The binder covered a mostly β-strand surface, with short adjoining loops, on a quercetin dioxygenase-like cupin family protein from Actinoplanes. It was a 126-residue nanobody that reached this surface with all three CDR loops. No design was made or assayed; all structures and binding outcomes were computed.

Target sequence: MTALRHMATLSEESADGEFGTRCQRVFPLNLIDDETLGAMGCWLEPGRQTEPDQHDQREMVFVTGGRGTLVSGAESTPLRAGDVVFIEKNHEHVVHCTDEPLTWFSVYWPLKETR

Starting binder: QVQLVESGGGLVQAGDSLRLSCAASGRTSSDSFTGWFRQALGKEREFVAVISYSGAYTYYTDSVKGRFTISRDNAKNTVYLQMNSLKPEDTAVYYCARVDLTGLVKLDDPGYYDYWGQGTQVTVSS

A model of the two together, with the target as the first chain:
Amino acid sequence: MTALRHMATLSEESADGEFGTRCQRVFPLNLIDDETLGAMGCWLEPGRQTEPDQHDQREMVFVTGGRGTLVSGAESTPLRAGDVVFIEKNHEHVVHCTDEPLTWFSVYWPLKETR
Amino acid sequence: QVQLVESGGGLVQAGDSLRLSCAASGRTSSDSFTGWFRQALGKEREFVAVISYSGAYTYYTDSVKGRFTISRDNAKNTVYLQMNSLKPEDTAVYYCARVDLTGLVKLDDPGYYDYWGQGTQVTVSS
Repeated sequence: MTALRHMATLSEESADGEFGTRCQRVFPLNLIDDETLGAMGCWLEPGRQTEPDQHDQREMVFVTGGRGTLVSGAESTPLRAGDVVFIEKNHEHVVHCTDEPLTWFSVYWPLKETR
Repeated sequence: QVQLVESGGGLVQAGDSLRLSCAASGRTSSDSFTGWFRQALGKEREFVAVISYSGAYTYYTDSVKGRFTISRDNAKNTVYLQMNSLKPEDTAVYYCARVDLTGLVKLDDPGYYDYWGQGTQVTVSS
């Protein structure tokens, strides 16, 4: 086993559209032995929002740049660079921004095994 | 400094439509939410719908989903509530309210809202 692994250099040019944003997956499962983590970097243009997302994973959102808002049902919190926000599993949520692009890095767990 | 004025209420029959307007004046904030609450005689004020400043996020109480639509026109600094297929149980004073986010907010809780209009009466007869 190699002690160090370079997983990715985040780049918007490498991102694909997903959940109404452009996202770059960082963790393919096959790079982590028995861990079931997912991770991705995401870029959201001003005036846009993600598609509603709900999953059987908990998620932490690390805001890397800009300013936006995270909403889930009737709960809402601002997102600013440097914020870390937790999303409980099975709660539909949306990220949106108005004036500035918003960028973040998400880690989510556990990943389900492919059936 | 921030003032909200509702209009568009009235007396209608079940099945009719009405559109409420909430005209805002004063400072704007792109981190704000504007919503509608209603209060029937003898009842507590209850959440109806909310819209983000951009208009991209909306959220509705279950009893109005599919019948009510919240929207906004930022050029006019106005939020609308289009109420279709009105029922007698929609009878209430409707209030416009705004919250500027500084932390986590429960958008359906009137206690979080900073600014309130004076209300407009909607009466739906059978």

Each mutant was built on the working design, the best so far, and compared with it. Substitutions were all in the binder and were carried forward only where stated.

## Mutant 1: S30->K and Y57->S

S30 in CDR1 hydrogen-bonded to target R67 and D99 and rested against T98. Y57 in CDR2 lay on target V71 and V94 and hydrogen-bonded to the G73 backbone. After both substitutions, the binder was predicted to bind about as before.

K30 formed a salt bridge with target D99, S57 retained only target V71, and binder A56 lost its backbone hydrogen bond to target Q49. The new charge pair may have offset the losses.

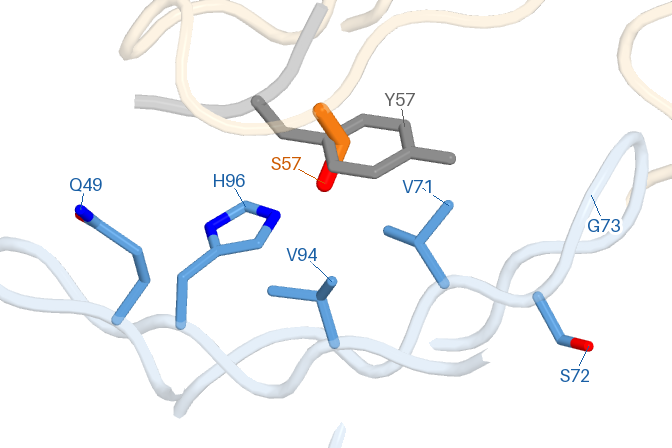
Y57->S near target V71, G73 and V94, with the old side chain gray, the new one orange and target residues blue. Here and below, any dashes link polar atoms that lie close in one sampled model; the description keeps to bonds found in a majority of the models.

## Mutant 2: L104->I

L104 in CDR3 only grazed target S76 and T77. The computed verdict on binding was steady. Isoleucine brushed the same pair, suggesting that rearranging a hydrocarbon with so little contact mattered little.

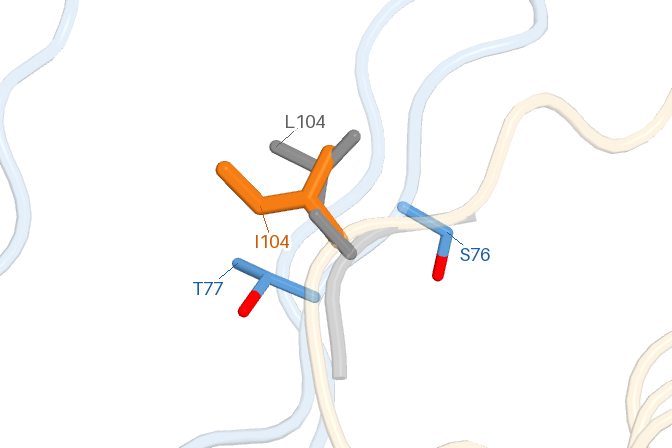
L104->I beside target S76 and T77.

## Mutant 3: G103->Y

G103 in CDR3 made faint contact with target S76, T77 and P78. With tyrosine there, predicted binding was reduced. No reliable pose emerged, so contacts could not explain this. The loop may have lacked room for a ring or needed glycine's backbone freedom.

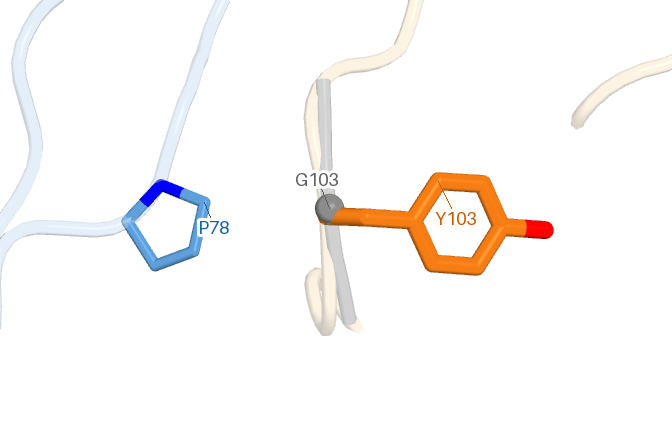
G103->Y beside target P78.

## Mutant 4: S30->D and D108->Y

S30 hydrogen-bonded to target R67 and D99 and touched T98, while D108 in CDR3 sat against target A74. Modelled binding after the two substitutions was greatly reduced.

The binder could not be placed with confidence. Repulsion between D30 and target D99 was plausible, as was disruption of CDR3, but the two effects could not be separated.

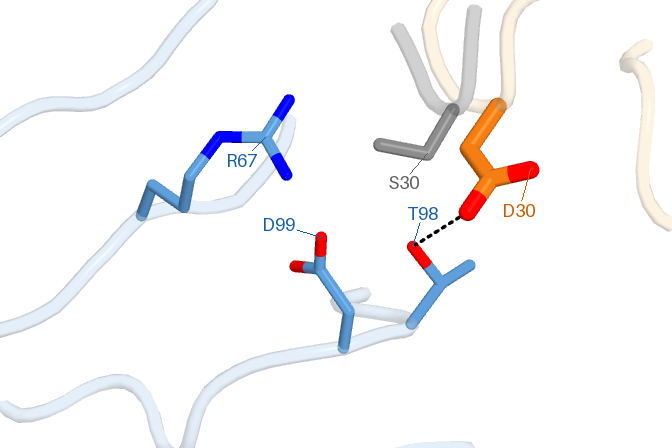
S30->D with target R67, T98 and D99.

## Mutant 5: F33->S

F33 in CDR1 lay across target T69, V71 and S76. The serine mutant's predicted affinity was lower than the working design's.

S33 held no consistent contact. Binder A56 also lost its bond to target Q49, and binder L101 left target P78. Serine was probably too small to cover the patch beneath the ring.

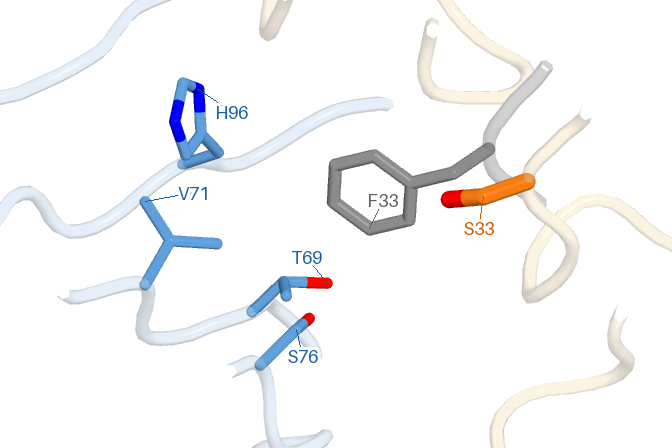
F33->S with target T69, V71, S76 and H96.

## Mutant 6: S54->I

S54 in CDR2 rested on target T98. After the substitution, the binder was expected to bind more tightly, and I54 entered the working design.

Isoleucine reached target H96 as well as T98. Its larger nonpolar surface apparently outweighed the loss of the bond between binder A56 and target Q49.

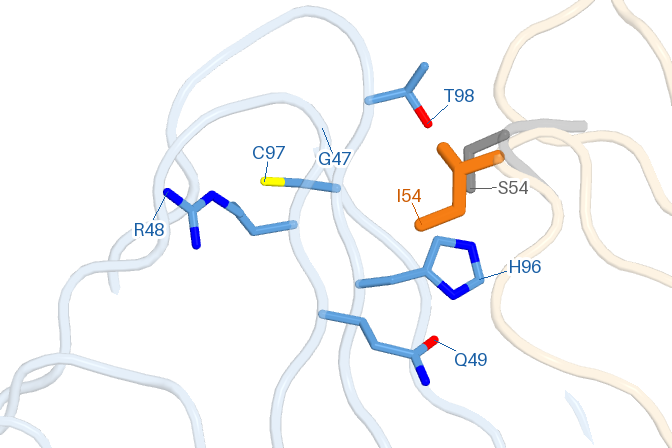
S54->I near target Q49, H96 and T98.

## Mutant 7: K106->R

K106 in CDR3 formed a salt bridge with target E75. The verdict for arginine was little change in predicted binding. R106 made the same bridge, so the two positive side chains seemed interchangeable.

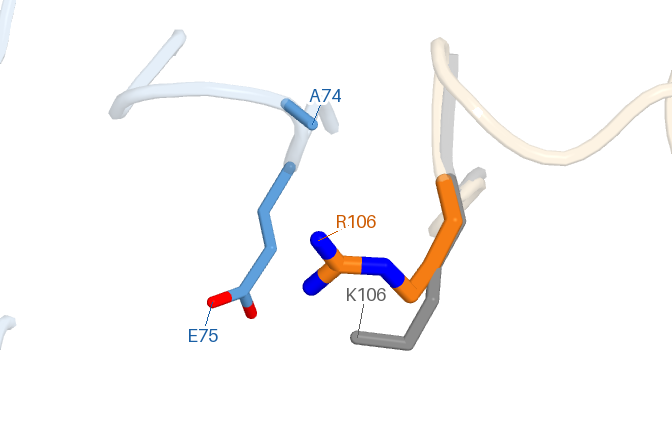
K106->R beside target A74 and E75.

## Mutant 8: Y57->I

Y57 covered target V71 and V94 and bonded to the G73 backbone. With isoleucine in its place, computed binding weakened.

I57 touched both valines and target H96 but lacked the hydrogen bond. Target T98 gained a bond from binder S30 and lost contact with binder Y53. Serine had also lacked the G73 bond, with no net penalty alongside K30, so that bond alone was an uncertain explanation.

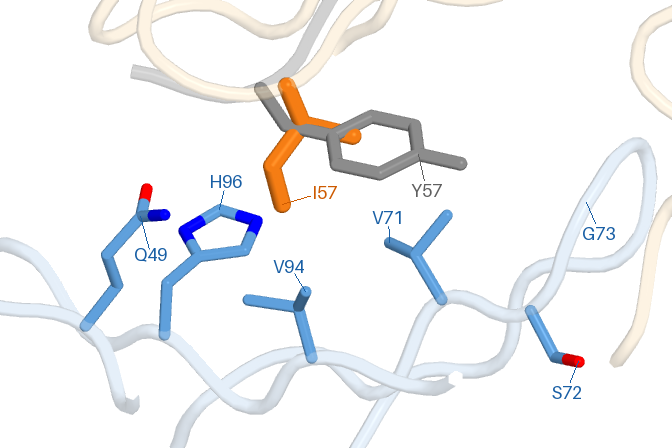
Y57->I near target V71, G73, V94 and H96.

## Mutant 9: D108->V

D108 leaned on target A74. Predicted binding after the change to valine fell sharply.

V108 still touched A74, and only binder L101's contact with target S76 disappeared, hardly enough to explain the drop. Aspartate may have supported the shape of CDR3, where nearby V105 and L107 paired with the target backbone. That would also fit mutant 4.

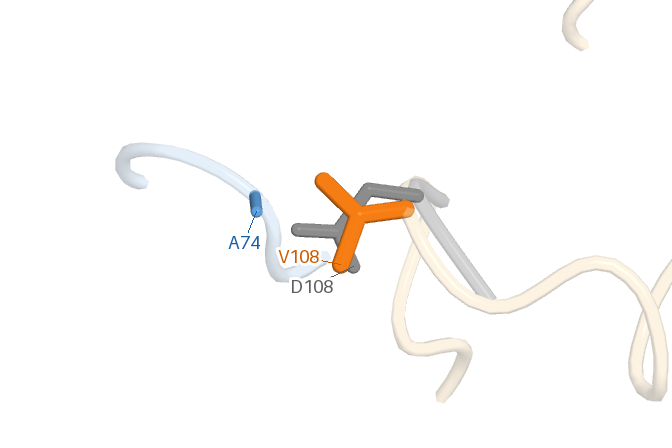
D108->V beside target A74.

## Mutant 10: F33->Y

The F33 ring sat on target T69, V71 and S76, and tyrosine added one hydroxyl to it. Modelled affinity was far below that of the working design.

There was no trustworthy pose to inspect. One possibility was that the site offered the hydroxyl neither space nor a hydrogen-bond partner.

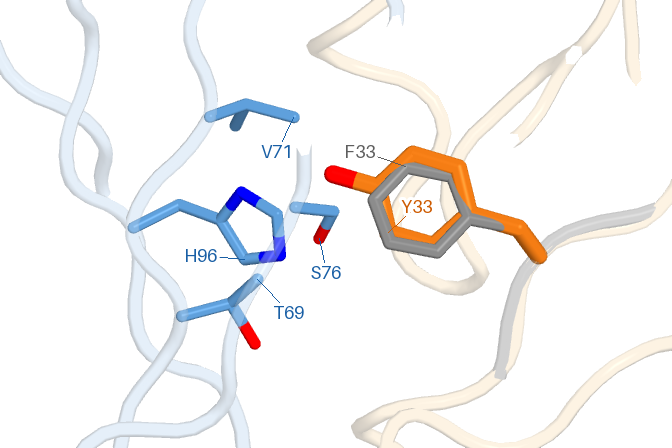
F33->Y laid onto the earlier design's pose, with target T69, V71, S76 and H96.

## Mutant 11: I54->H

I54 contacted target H96 and T98. After the change to histidine, the binder was predicted to bind more loosely.

H54 kept only T98, and binder Y53 lost its own contact with that residue. A flat, polar ring probably fitted less well than a branched aliphatic side chain.

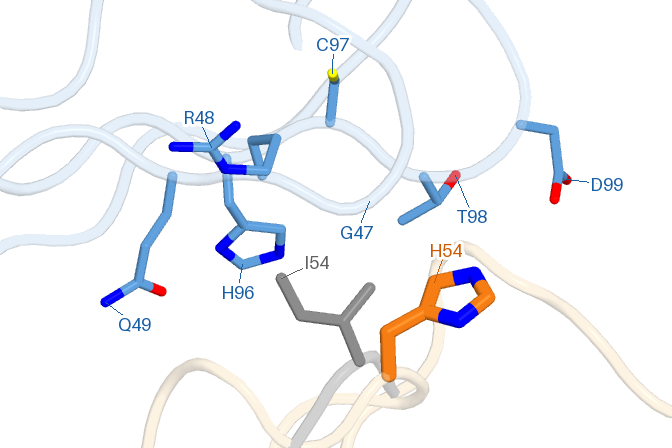
I54->H near target H96, T98 and D99.

## Mutant 12: F33->Q

F33 spanned target T69, V71 and S76. With glutamine, the computed binding verdict was worse.

Q33 only skimmed those residues and target H96. Binder S52 gained contact with H96, while binder L101 lost target P78. Together with serine and tyrosine, this suggested a need for a large, wholly nonpolar side chain.

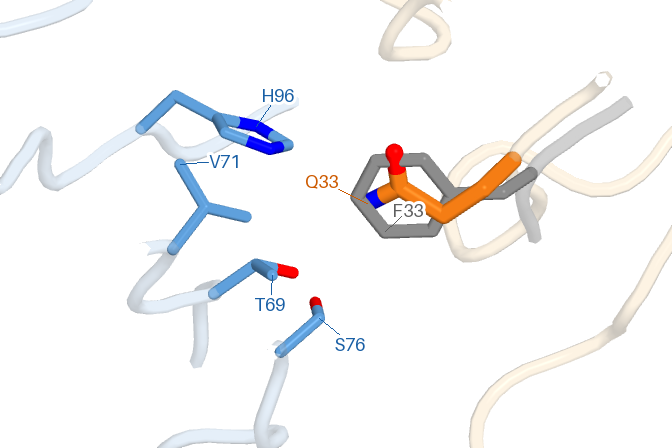
F33->Q with target T69, V71, S76 and H96.

## Mutant 13: L104->Y and D114->Q

In CDR3, L104 lightly brushed target S76, T77 and P78, and D114 had no lasting target contact. With both substitutions applied, predicted binding was enhanced, and both were carried forward.

Y104 lay against target E75 and hydrogen-bonded to it, and binder V105 gained a backbone hydrogen bond to target S76. Q114 stayed out of the interface. Tyrosine's reach and hydroxyl offered a plausible explanation, but removing a negative charge at 114 might also have contributed, and neither was tried alone.

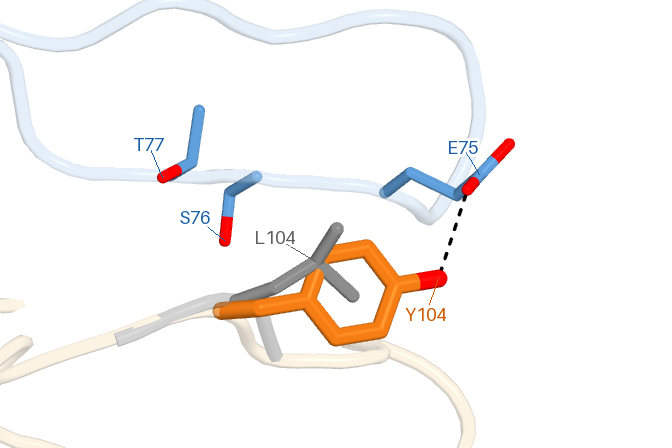
L104->Y with target E75, S76 and T77.

## Mutant 14: S52->N

S52 in CDR2 scarcely reached target H96. Modelled binding after the substitution improved, and N52 joined the working design.

Asparagine pressed against H96 and hydrogen-bonded to both it and target Q49. Binder A56 regained its bond to Q49, and binder S30 gained one to target T98. The longer side chain, whose amide can both donate and accept, probably bridged partners beyond serine's reach.

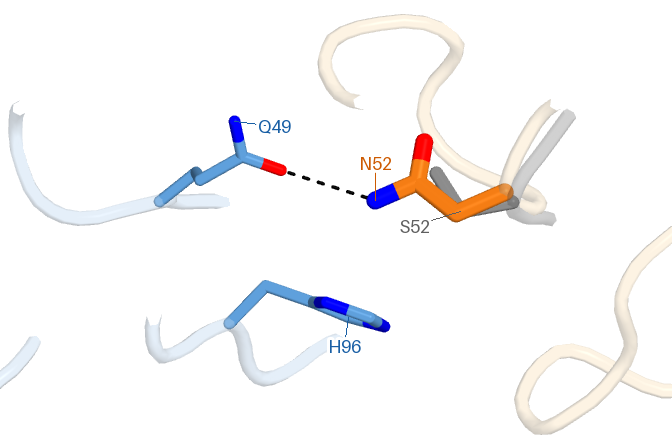
S52->N with target Q49 and H96.

## Mutant 15: I54->Y

In the working design, I54 now rested only on target T98. The tyrosine mutant's expected affinity was lower.

Y54 kept T98 and added a hydrogen bond to target D99. However, binder S30 lost its bond and packing with T98, and binder N52 lost its bond to target Q49. As with histidine, a ring here seemed to unsettle neighbouring contacts.

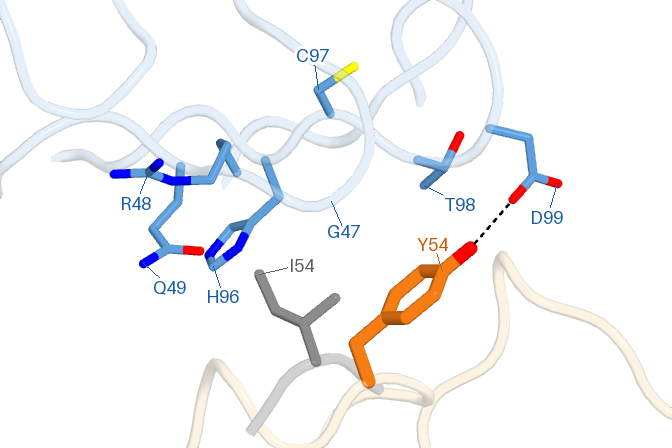
I54->Y near target Q49, T98 and D99.

## The final design

The best design was mutant 14, carrying S52->N, S54->I, L104->Y and D114->Q. Its predicted binding was far better than the starting binder's, with moderate confidence in the modelled interface.

Final binder: QVQLVESGGGLVQAGDSLRLSCAASGRTSSDSFTGWFRQALGKEREFVAVINYIGAYTYYTDSVKGRFTISRDNAKNTVYLQMNSLKPEDTAVYYCARVDLTGYVKLDDPGYYQYWGQGTQVTVSS

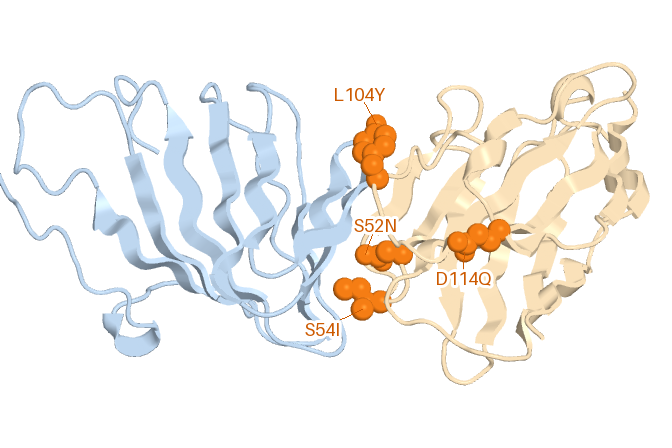
The final complex, with the target pale blue, the binder pale orange and side chains that differ from the start as orange spheres.

## What the target wanted

In CDR1, the predictions favored phenylalanine at 33, over target T69, V71, S76 and H96. Nearby, binder S30 hydrogen-bonded to target T98 and D99, and binder D31, never varied, paired with target R67.

In CDR2, they favored an amide at 52 bridging target Q49 and H96, a branched aliphatic residue at 54 against target T98, and tyrosine over isoleucine at 57, on target V71 and V94.

In CDR3, V105 and L107 made backbone hydrogen bonds to target S76 and A74. The predictions favored keeping G103 and D108 around them, along with a tyrosine at 104 reaching target E75, though this was seen only together with binder Q114. Lysine and arginine served about equally at 106.

The changes to avoid, by these predictions, were smaller or more polar residues at binder position 33, rings at 54, bulk at 103 and hydrophobic replacements for D108. An added hydrogen bond was no guarantee of better modelled binding when neighbouring contacts were lost with it.